The target was the addiction module toxin RelE from Bacillales: MSQDRYKIRFDKKAQREYDKLDGSVKGHVNKGLAKLRIRADTLGKELENKRNMKLHGCKELKFKGSGIRVIYRITGRTEDELEIVMILGVGDRDEDKAFKDASNRLADFLKNLEN

The starting binder was an antibody Fv: VH: QVQLQESGPGLVKPSETLSLTCTVSGGSISNFNDEWGWIRQPPGKGLEWIGSINVLEITRYNPSLKSRVTISVDTSKNQFSLKMNSMTAADTAVYYCARMTFLDSPSEPKVTIQVIPYWGQGTLVTVSS VL: QSALTQPPSVSGAPGQRVAISCTGSSANIAGSYRIHWYQQLPRTAPKLLIYGNNNRPSGVPDRFSGSQSGTSASLVITGLQPEDEADYFCQSSDRKGSYRVFGTGTKVTVL

Computed backbone of the complex, before any changes:
């Protein structure tokens, strides 16, 4: 019904980045992640390729108070017909670091999907 | 390796509430690729999925049990729990906690499947007047 | 509609081939749904045996195999061994409920 449209999954390295967040920051990030279950297609800001960071097709959520950014891509689906939101990066105000890490992980992720 | 251990009473009176806890060791309950579930098996009978919870505290319940089941998670204790109200003799069963895992299908990489590779040892709950 | 039907029992002599059917509605088995199988040895918890219709986890012998066609799935055991005597359950998702459904279970007896 008006239930989830998306299943949230994490890249292993992105999960470790999430684990390092302090508890109050995790709380704010979790509220954003919960919204992605419904609105991942419209909620995040579209990203474009920048220099050596190939992020076309990815989106970002910004968490204003903490400066945390979550980079994600919608691709794949569960056997229950939910589309997958793959979290590729979780990082602080260093914009280039979060984007660069996500770009590297995206290449690996897409390669595994083709096999 | 991840291990799961059920704890709680083995005997419950009719109409009372069952409360079980599953303690997870050897791994973190806060992994987004996992969900934490309860399954039961009446003696000599088959398996019945009760429900599950994830790290965002999103629950899924068997529709036939939903009205009397609550599953919760306590990430600080690495535990998740089951409460089932209004117990009757028909609820006598071995109760298992389990780690449910999302995997990429080896033959269909774009499809994610959910399997139950890790189960607790089970605890018998008897409902008796 | 929420149950997957299996024969209550099957039997075979050591070395023989046995097959276990798992039958459900089109909401449970057909289409994009995948069937998983669990082995339950006496007095133990179930153990994942086959997932995604026909994939074996590490440590499961290749004499176990699975298949799906239409609203039916099958687990096949070739070269039946005494240690294969157990209960076997299929499992899928209910398309409308987004929850997990187990089969009725099959006891395999080795003669």
């Amino acid at each position: 019904m008006s239930q989830d449209r998306y299943k949230i999954r994490f890249d292993k390295k992105a999960q470790r980045e999430y684990d390092k967040l302090d508890g109050s920051v995790k709380g704010h990030v979790n509220k954003g992640l919960a919204k992605l279950r419904i609105r991942a297609d419209t909620l995040g800001k579209e990203l474009e390729n920048k220099r050596n960071m190939k992020l076309h097709g990815c989106k970002e959520l910004k968490f204003k108070g903490s400066g945390i950014r979550v980079i994600y891509r919608i691709t794949g689906r569960t056997e229950d017909e939910l589309e997958i939101v793959m979290i590729l990066g979780v990082g602080d105000r260093d914009e280039d670091k979060a984007f660069k890490d996500a770009s590297n992980r995206l290449a690996d992720f897409l390669k595994n999907l083709e096999n | 390796q991840v291990q799961l251990q059920e704890s709680g009473p083995g005997l419950v009176k009719p109409s009372e509430t069952l409360s079980l806890t599953c303690t997870v060791s050897g791994g973190s309950i806060s992994n987004f690729n996992d969900e934490w579930g309860w399954i039961r098996q009446p003696p000599g009978k088959g398996l019945e999925w009760i429900g599950s919870i994830n790290v965002l505290e999103i629950t899924r319940y068997n529709p036939s049990l939903k009205s009397r089941v609550t599953i919760s998670v306590d990430t600080s204790k690495n535990q998740f729990s089951l409460k089932m109200n209004s117990m009757t003799a028909a609820d006598t069963a071995v109760y298992y906690c389990a780690r449910m895992t999302f995997l990429d299908s080896p033959s269909e990489p774009k499809v994610t499947i959910q399997v139950i590779p890790y189960w607790g040892q089970g605890t018998l709950v008897t409902v008796s007047s | 509609q929420s149950a997957l039907t299996q024969p209550p029992s099957v039997s075979g002599a050591p070395g023989q081939r046995v097959a276990i059917s798992c039958t459900g509605s089109s909401a449970n088995i057909a289409g994009s749904y995948r069937i998983h199988w669990y082995q339950q040895l006496p007095r133990t918890a179930p153990k994942l045996l086959i997932y995604g219709n026909n994939n074996r986890p590490s440590g499961v012998p290749d004499r176990f195999s699975g298949s799906q066609s239409g609203t039916s799935a099958s687990l096949v055991i070739t070269g039946l061994q005494p240690e294969d005597e157990a209960d076997y359950f299929c499992q899928s998702s209910d398309r409308k409920g987004s929850y997990r459904v187990f089969g009725t279970g099959t006891k395999v007896t080795v003669l």

The site spanned target strands (K7 to F10, G76 to T78, E81, I84), an acidic loop (E79, D80) and a helical face including Q15, Y18, N30, L33, A34 and R37. Target residues carry no prefix; H: and L: mark the binder's heavy and light chains, each numbered sequentially. All structures and outcomes were computed predictions, and no binding was measured. Each design was compared with the incumbent, the best design so far.

## Design 1

H:F32I, H:N33R and L:R95L came out far behind the start in the prediction. H:F32 had nestled against F10, Y18 and L33, H:N33 had hydrogen-bonded to the F10 backbone, and L:R95 had only grazed E81. The variant could not be placed reliably, so disruption of the CDR-H1 contacts was just a plausible explanation.

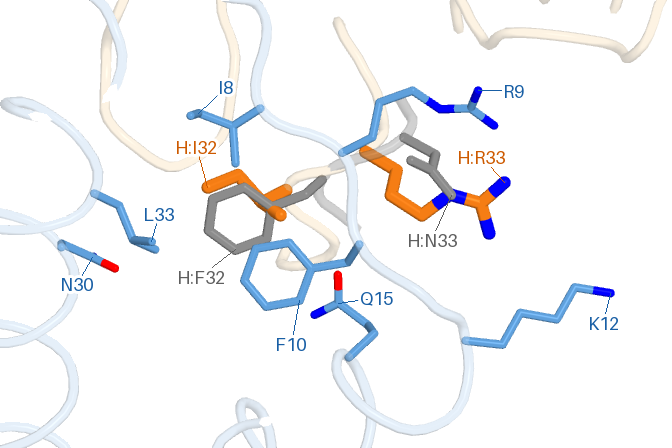
H:F32I and H:N33R overlaid on the earlier pose near F10, Q15 and L33, with old side chains gray, new ones orange and target residues blue. In every panel, a dashed line is a polar contact in that particular model; the text goes by what most predictions agree on, which may be fewer bonds.

## Design 2

With H:I58A and L:R34G, predicted affinity was essentially unchanged, and the start remained the incumbent. The smaller residues gave up packing against R37 and E79, respectively, and L:S93 lost its hydrogen bond to D80. Meanwhile H:L56 engaged R37 and H:R60 formed a salt bridge with D80, which may have compensated.

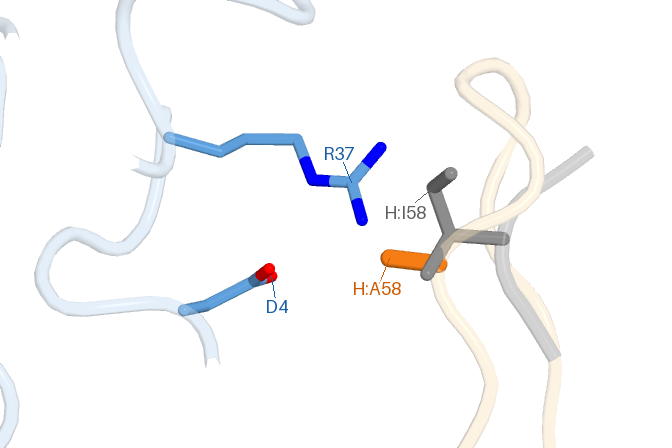
H:I58A beside D4 and R37.

## Design 3

H:E35Y, H:D104S and L:S32E made a poorer predicted binder. The heavy-chain swaps removed salt bridges to K7 and R9, although the tyrosine still lay against K7. L:S32E sacrificed hydrogen bonds to E81 and the E79 backbone. A new salt bridge between H:E108 and R77 apparently could not offset these losses.

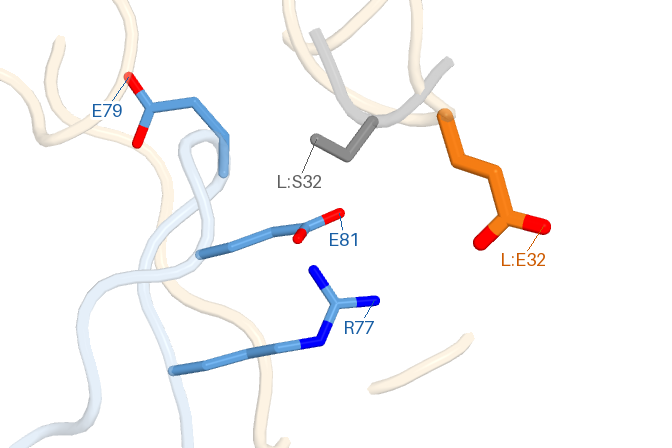
L:S32E with R77, E79 and E81.

## Design 4

Predicted affinity decreased with H:S30R and H:L56F. H:S30 had merely brushed Q15, whereas H:L56 had fitted against N30, L33 and A34. A rigid ring may have suited that helical surface less well than leucine, but no trustworthy pose emerged to show it.

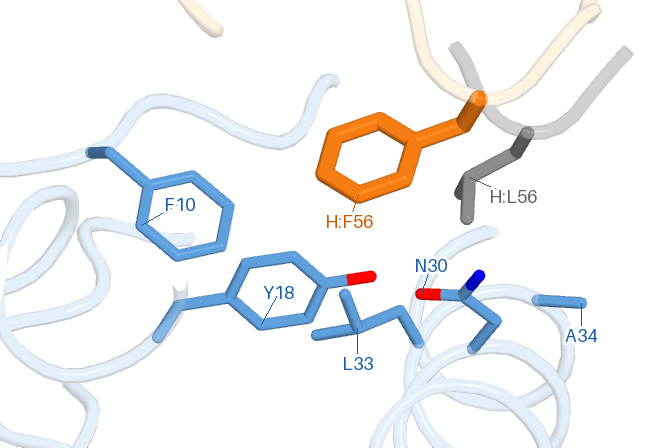
H:L56F near F10, Y18, N30, L33 and A34.

## Design 5

Combining H:L56F, L:S32P and L:H36T gave a much poorer predicted binder. Besides replacing the leucine again, it removed the serine hydroxyl near E79 and E81 and a histidine that skimmed E79. Proline might also have distorted CDR-L1, though the pose was too uncertain to tell.

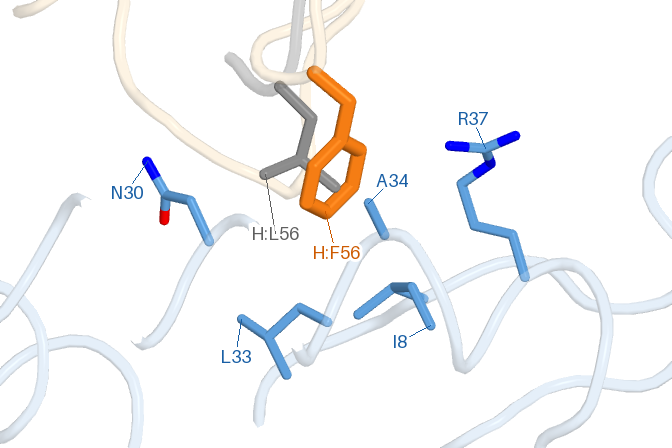
H:L56F near I8, N30, L33, A34 and R37.

## Design 6

H:M100L and H:I113L came out ahead in the prediction, and both were carried forward in the new incumbent. Position H:100 had no lasting target contact before or after, and H:L113 rested against E79 as isoleucine had. Elsewhere, L:R100 added a salt bridge to E79. These conservative swaps may have adjusted how CDR-H3 and the light chain met the acidic loop, but neither was tested alone.

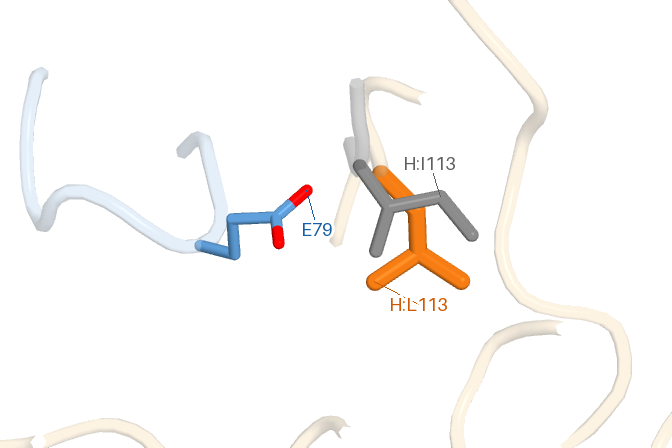
H:I113L beside E79.

## Design 7

H:S30N, H:N31D and H:K110G finished about level with the incumbent in the prediction and were not kept. H:N30 remained peripheral, while H:D31 settled against Q15. H:G110 lost the lysine's packing against target L113 but retained the backbone hydrogen bond with R77, an interaction that needs no side chain.

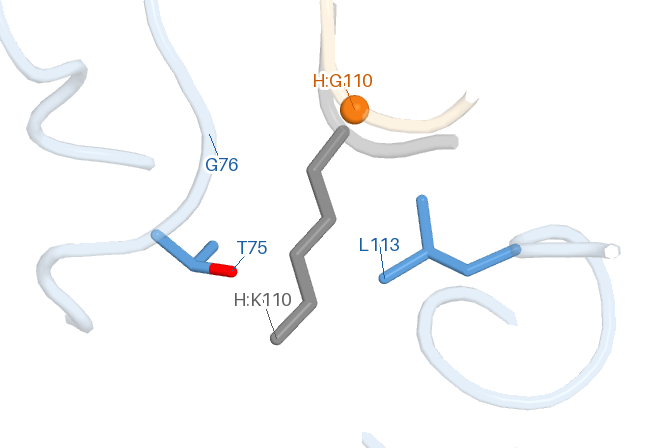
H:K110G with target T75, G76 and L113.

## Design 8

Predicted affinity decreased sharply with H:K110G and H:T112F. H:T112 had hydrogen-bonded to R9 while lying against R9 and I84. Phenylalanine kept that packing and reached F109, but had no hydroxyl for the hydrogen bond, and the salt bridge from L:R100 to E79 also vanished. Since H:G110 had been tolerated in design 7 and still paired with R77, suspicion fell on H:T112F.

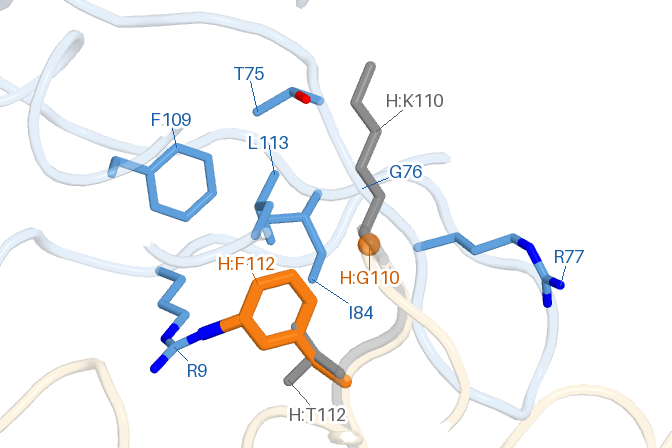
H:T112F and H:K110G among target R9, R77, I84, F109 and L113.

## Design 9

The design carrying H:V111T and H:T112F was expected to be a far weaker binder. H:T111 loosened the valine's contact with R77. H:F112 again kept its backbone pairing, while the R9 hydrogen bond and the L:R100 bridge to E79 were again lost. The repetition suggested that extra packing could not replace a small, polar side chain at H:112.

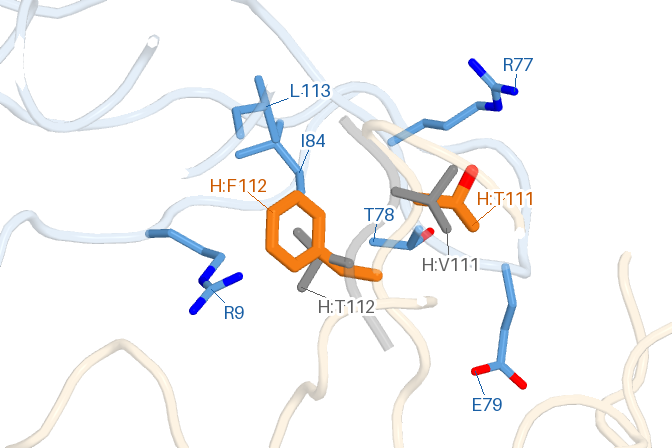
H:T112F and H:V111T among R9, R77, E79 and I84.

## Design 10

H:E108R and H:Q114L left predicted affinity about where it was, so the incumbent stayed. Neither residue at H:108 held a steady contact, and H:L114 preserved the backbone hydrogen bond to E79. Elsewhere, H:K110 lost its pairing with R77 while H:R60 no longer sat near the like-charged K7, changes that perhaps cancelled.

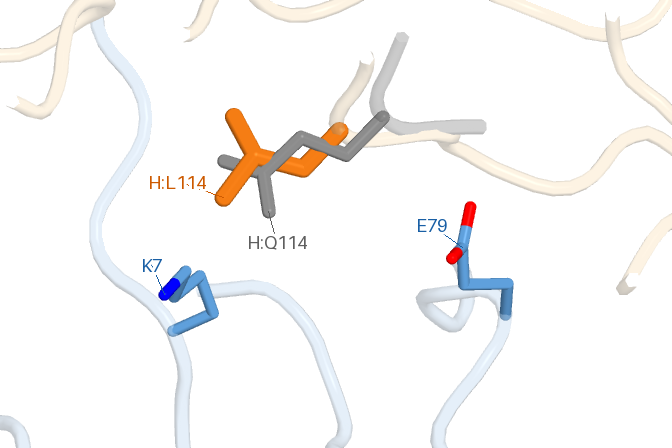
H:Q114L with K7 and E79.

## Design 11

H:L56W with H:Q114R came out behind in the prediction. Tryptophan kept the leucine's helical contacts and reached R37, but H:I58 lost its own contact there. H:R114 gave up the backbone hydrogen bond to E79 and brought positive charge near K7. H:T112 packing against R9 and the L:R100 bridge to E79 also disappeared. Crowding, repulsion or both could have been responsible.

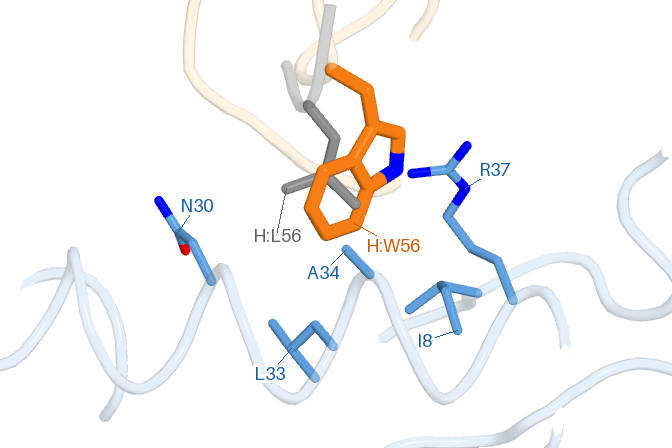
H:L56W beside N30, L33, A34 and R37.

## Design 12

A much poorer predicted binder resulted from H:N33W and L:Y99K. H:N33 had leaned on F10 and hydrogen-bonded to its backbone, whereas L:Y99 had made no persistent contact. Replacing a compact amide with a bulky indole therefore seemed the likelier cause, although the variant had no dependable pose.

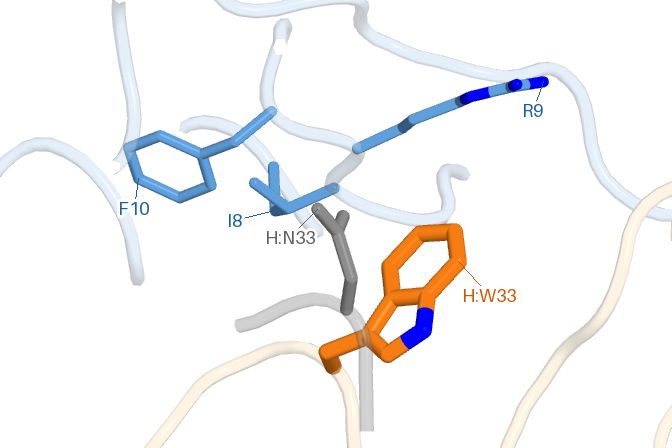
H:N33W beside I8, R9 and F10.

## Design 13

H:F32N and H:N33I fell far behind in the prediction. They removed both the ring that met F10, Y18 and L33 and the amide suited to the F10 backbone. The new contacts could not be established, but designs 1, 12 and 13 together suggested that this part of CDR-H1 tolerated little change.

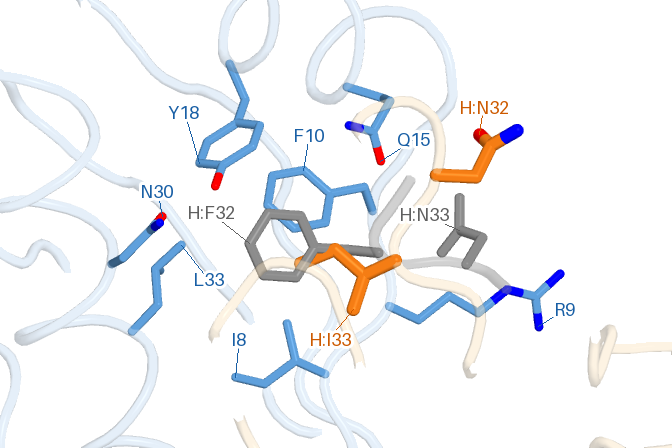
H:F32N and H:N33I near F10, Q15, Y18 and L33.

## Design 14

With H:S30L, H:L56I and L:R100Q, predicted affinity decreased steeply. H:L30 stayed at the margin. H:I56 kept contact with N30 but lost L33 and A34, and neutral L:Q100 lost the salt bridges to E79 and D80. Either the reduced packing or the missing charge could have explained the drop.

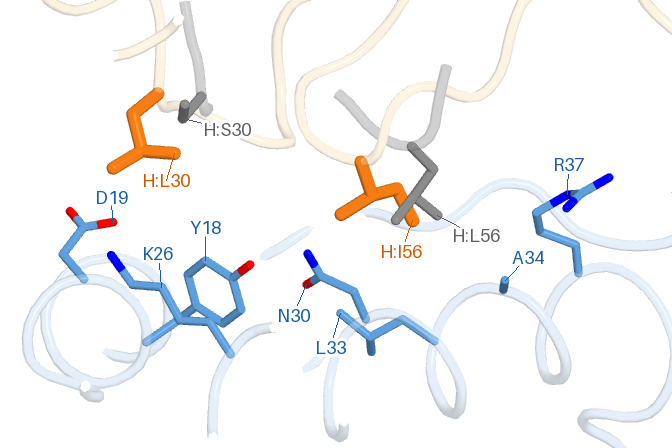
H:L56I and H:S30L with D19, K26, N30, L33 and A34.

## Design 15

H:L56I, H:F102Y and L:G31E were expected to yield a much weaker binder. Isoleucine again missed L33, perhaps because it branches closer to the backbone than leucine. H:Y102 gained a hydrogen bond to K7 but lost the phenylalanine's packing against R9. L:E31 found no stable partner where glycine had grazed the acidic E81.

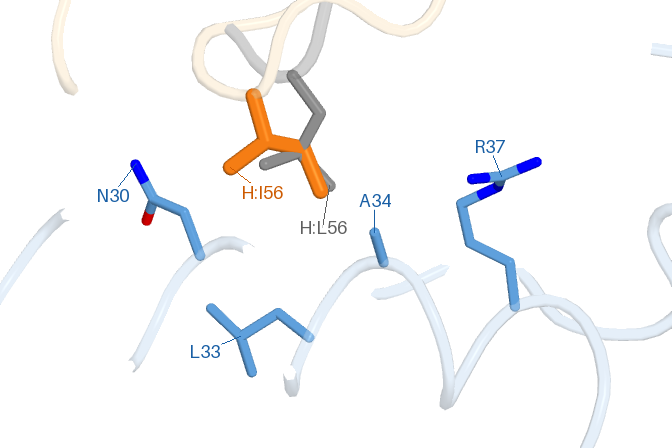
H:L56I beside N30, L33, A34 and R37.

## Design 16

Predicted affinity increased with H:S30N, H:R60Y and H:K110G, and this design became the incumbent. H:R60 had sat near the positive K7, whereas neutral H:Y60 hydrogen-bonded to D4. H:N30 stayed peripheral, and H:G110 kept its R77 pairing while losing contact with target L113. Those two swaps had shown no net benefit alongside H:N31D in design 7, so H:R60Y was the likeliest contributor, though it was never isolated.

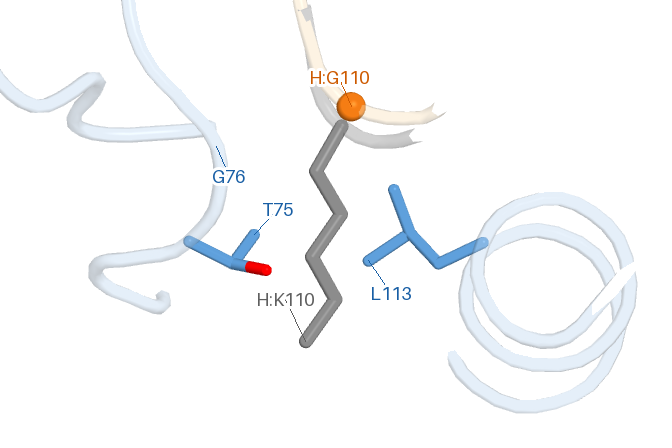
H:K110G near target T75, G76 and L113.

## The final design

Design 16 was the overall best, carrying H:S30N, H:R60Y, H:M100L, H:K110G and H:I113L: VH: QVQLQESGPGLVKPSETLSLTCTVSGGSINNFNDEWGWIRQPPGKGLEWIGSINVLEITYYNPSLKSRVTISVDTSKNQFSLKMNSMTAADTAVYYCARLTFLDSPSEPGVTLQVIPYWGQGTLVTVSS VL: QSALTQPPSVSGAPGQRVAISCTGSSANIAGSYRIHWYQQLPRTAPKLLIYGNNNRPSGVPDRFSGSQSGTSASLVITGLQPEDEADYFCQSSDRKGSYRVFGTGTKVTVL

It was a far better predicted binder than the start, with an interface modelled at moderate confidence.

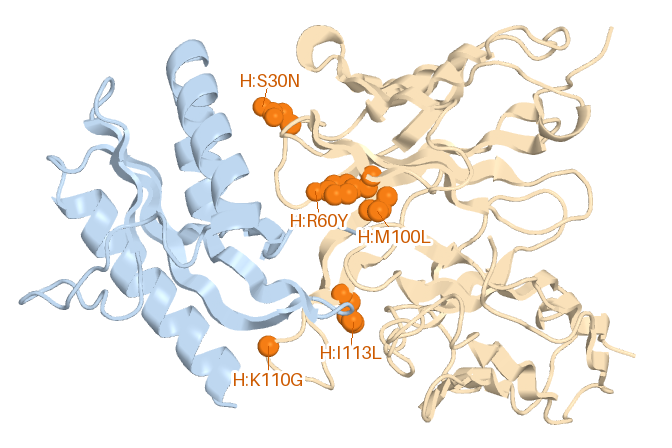
The final complex, with the target pale blue, the binder pale orange and side chains that differ from the start as orange spheres.

## What the target favored

Around F10 and the helical face, the predictions favored aromatic H:F32, a compact amide at H:N33, and leucine at H:56 to reach L33 and A34. The basic K7 and R9 were met by acidic H:E35 and H:D104 and the H:F102 ring, with neutral H:Y60 bonding to nearby D4. CDR-H3 paired its backbone with R77 and E79, where glycine sufficed at H:110 but H:112 appeared to need a small side chain with a hydroxyl.

The acidic loop favored basic or hydrogen-bonding partners. L:R100 supplied salt bridges in earlier incumbents; in the final model, L:R34 paired with E81 and joined L:H36 and L:S93 in hydrogen-bonding to E79, against which H:L113 also rested.

Because swaps always came in groups, the cautions remained inferences. The predictions argued against replacing H:F32 or H:N33, putting isoleucine or aromatics at H:56, enlarging H:T112 to phenylalanine, stripping salt bridges from the basic strand or acidic loop, and placing positive charge beside K7.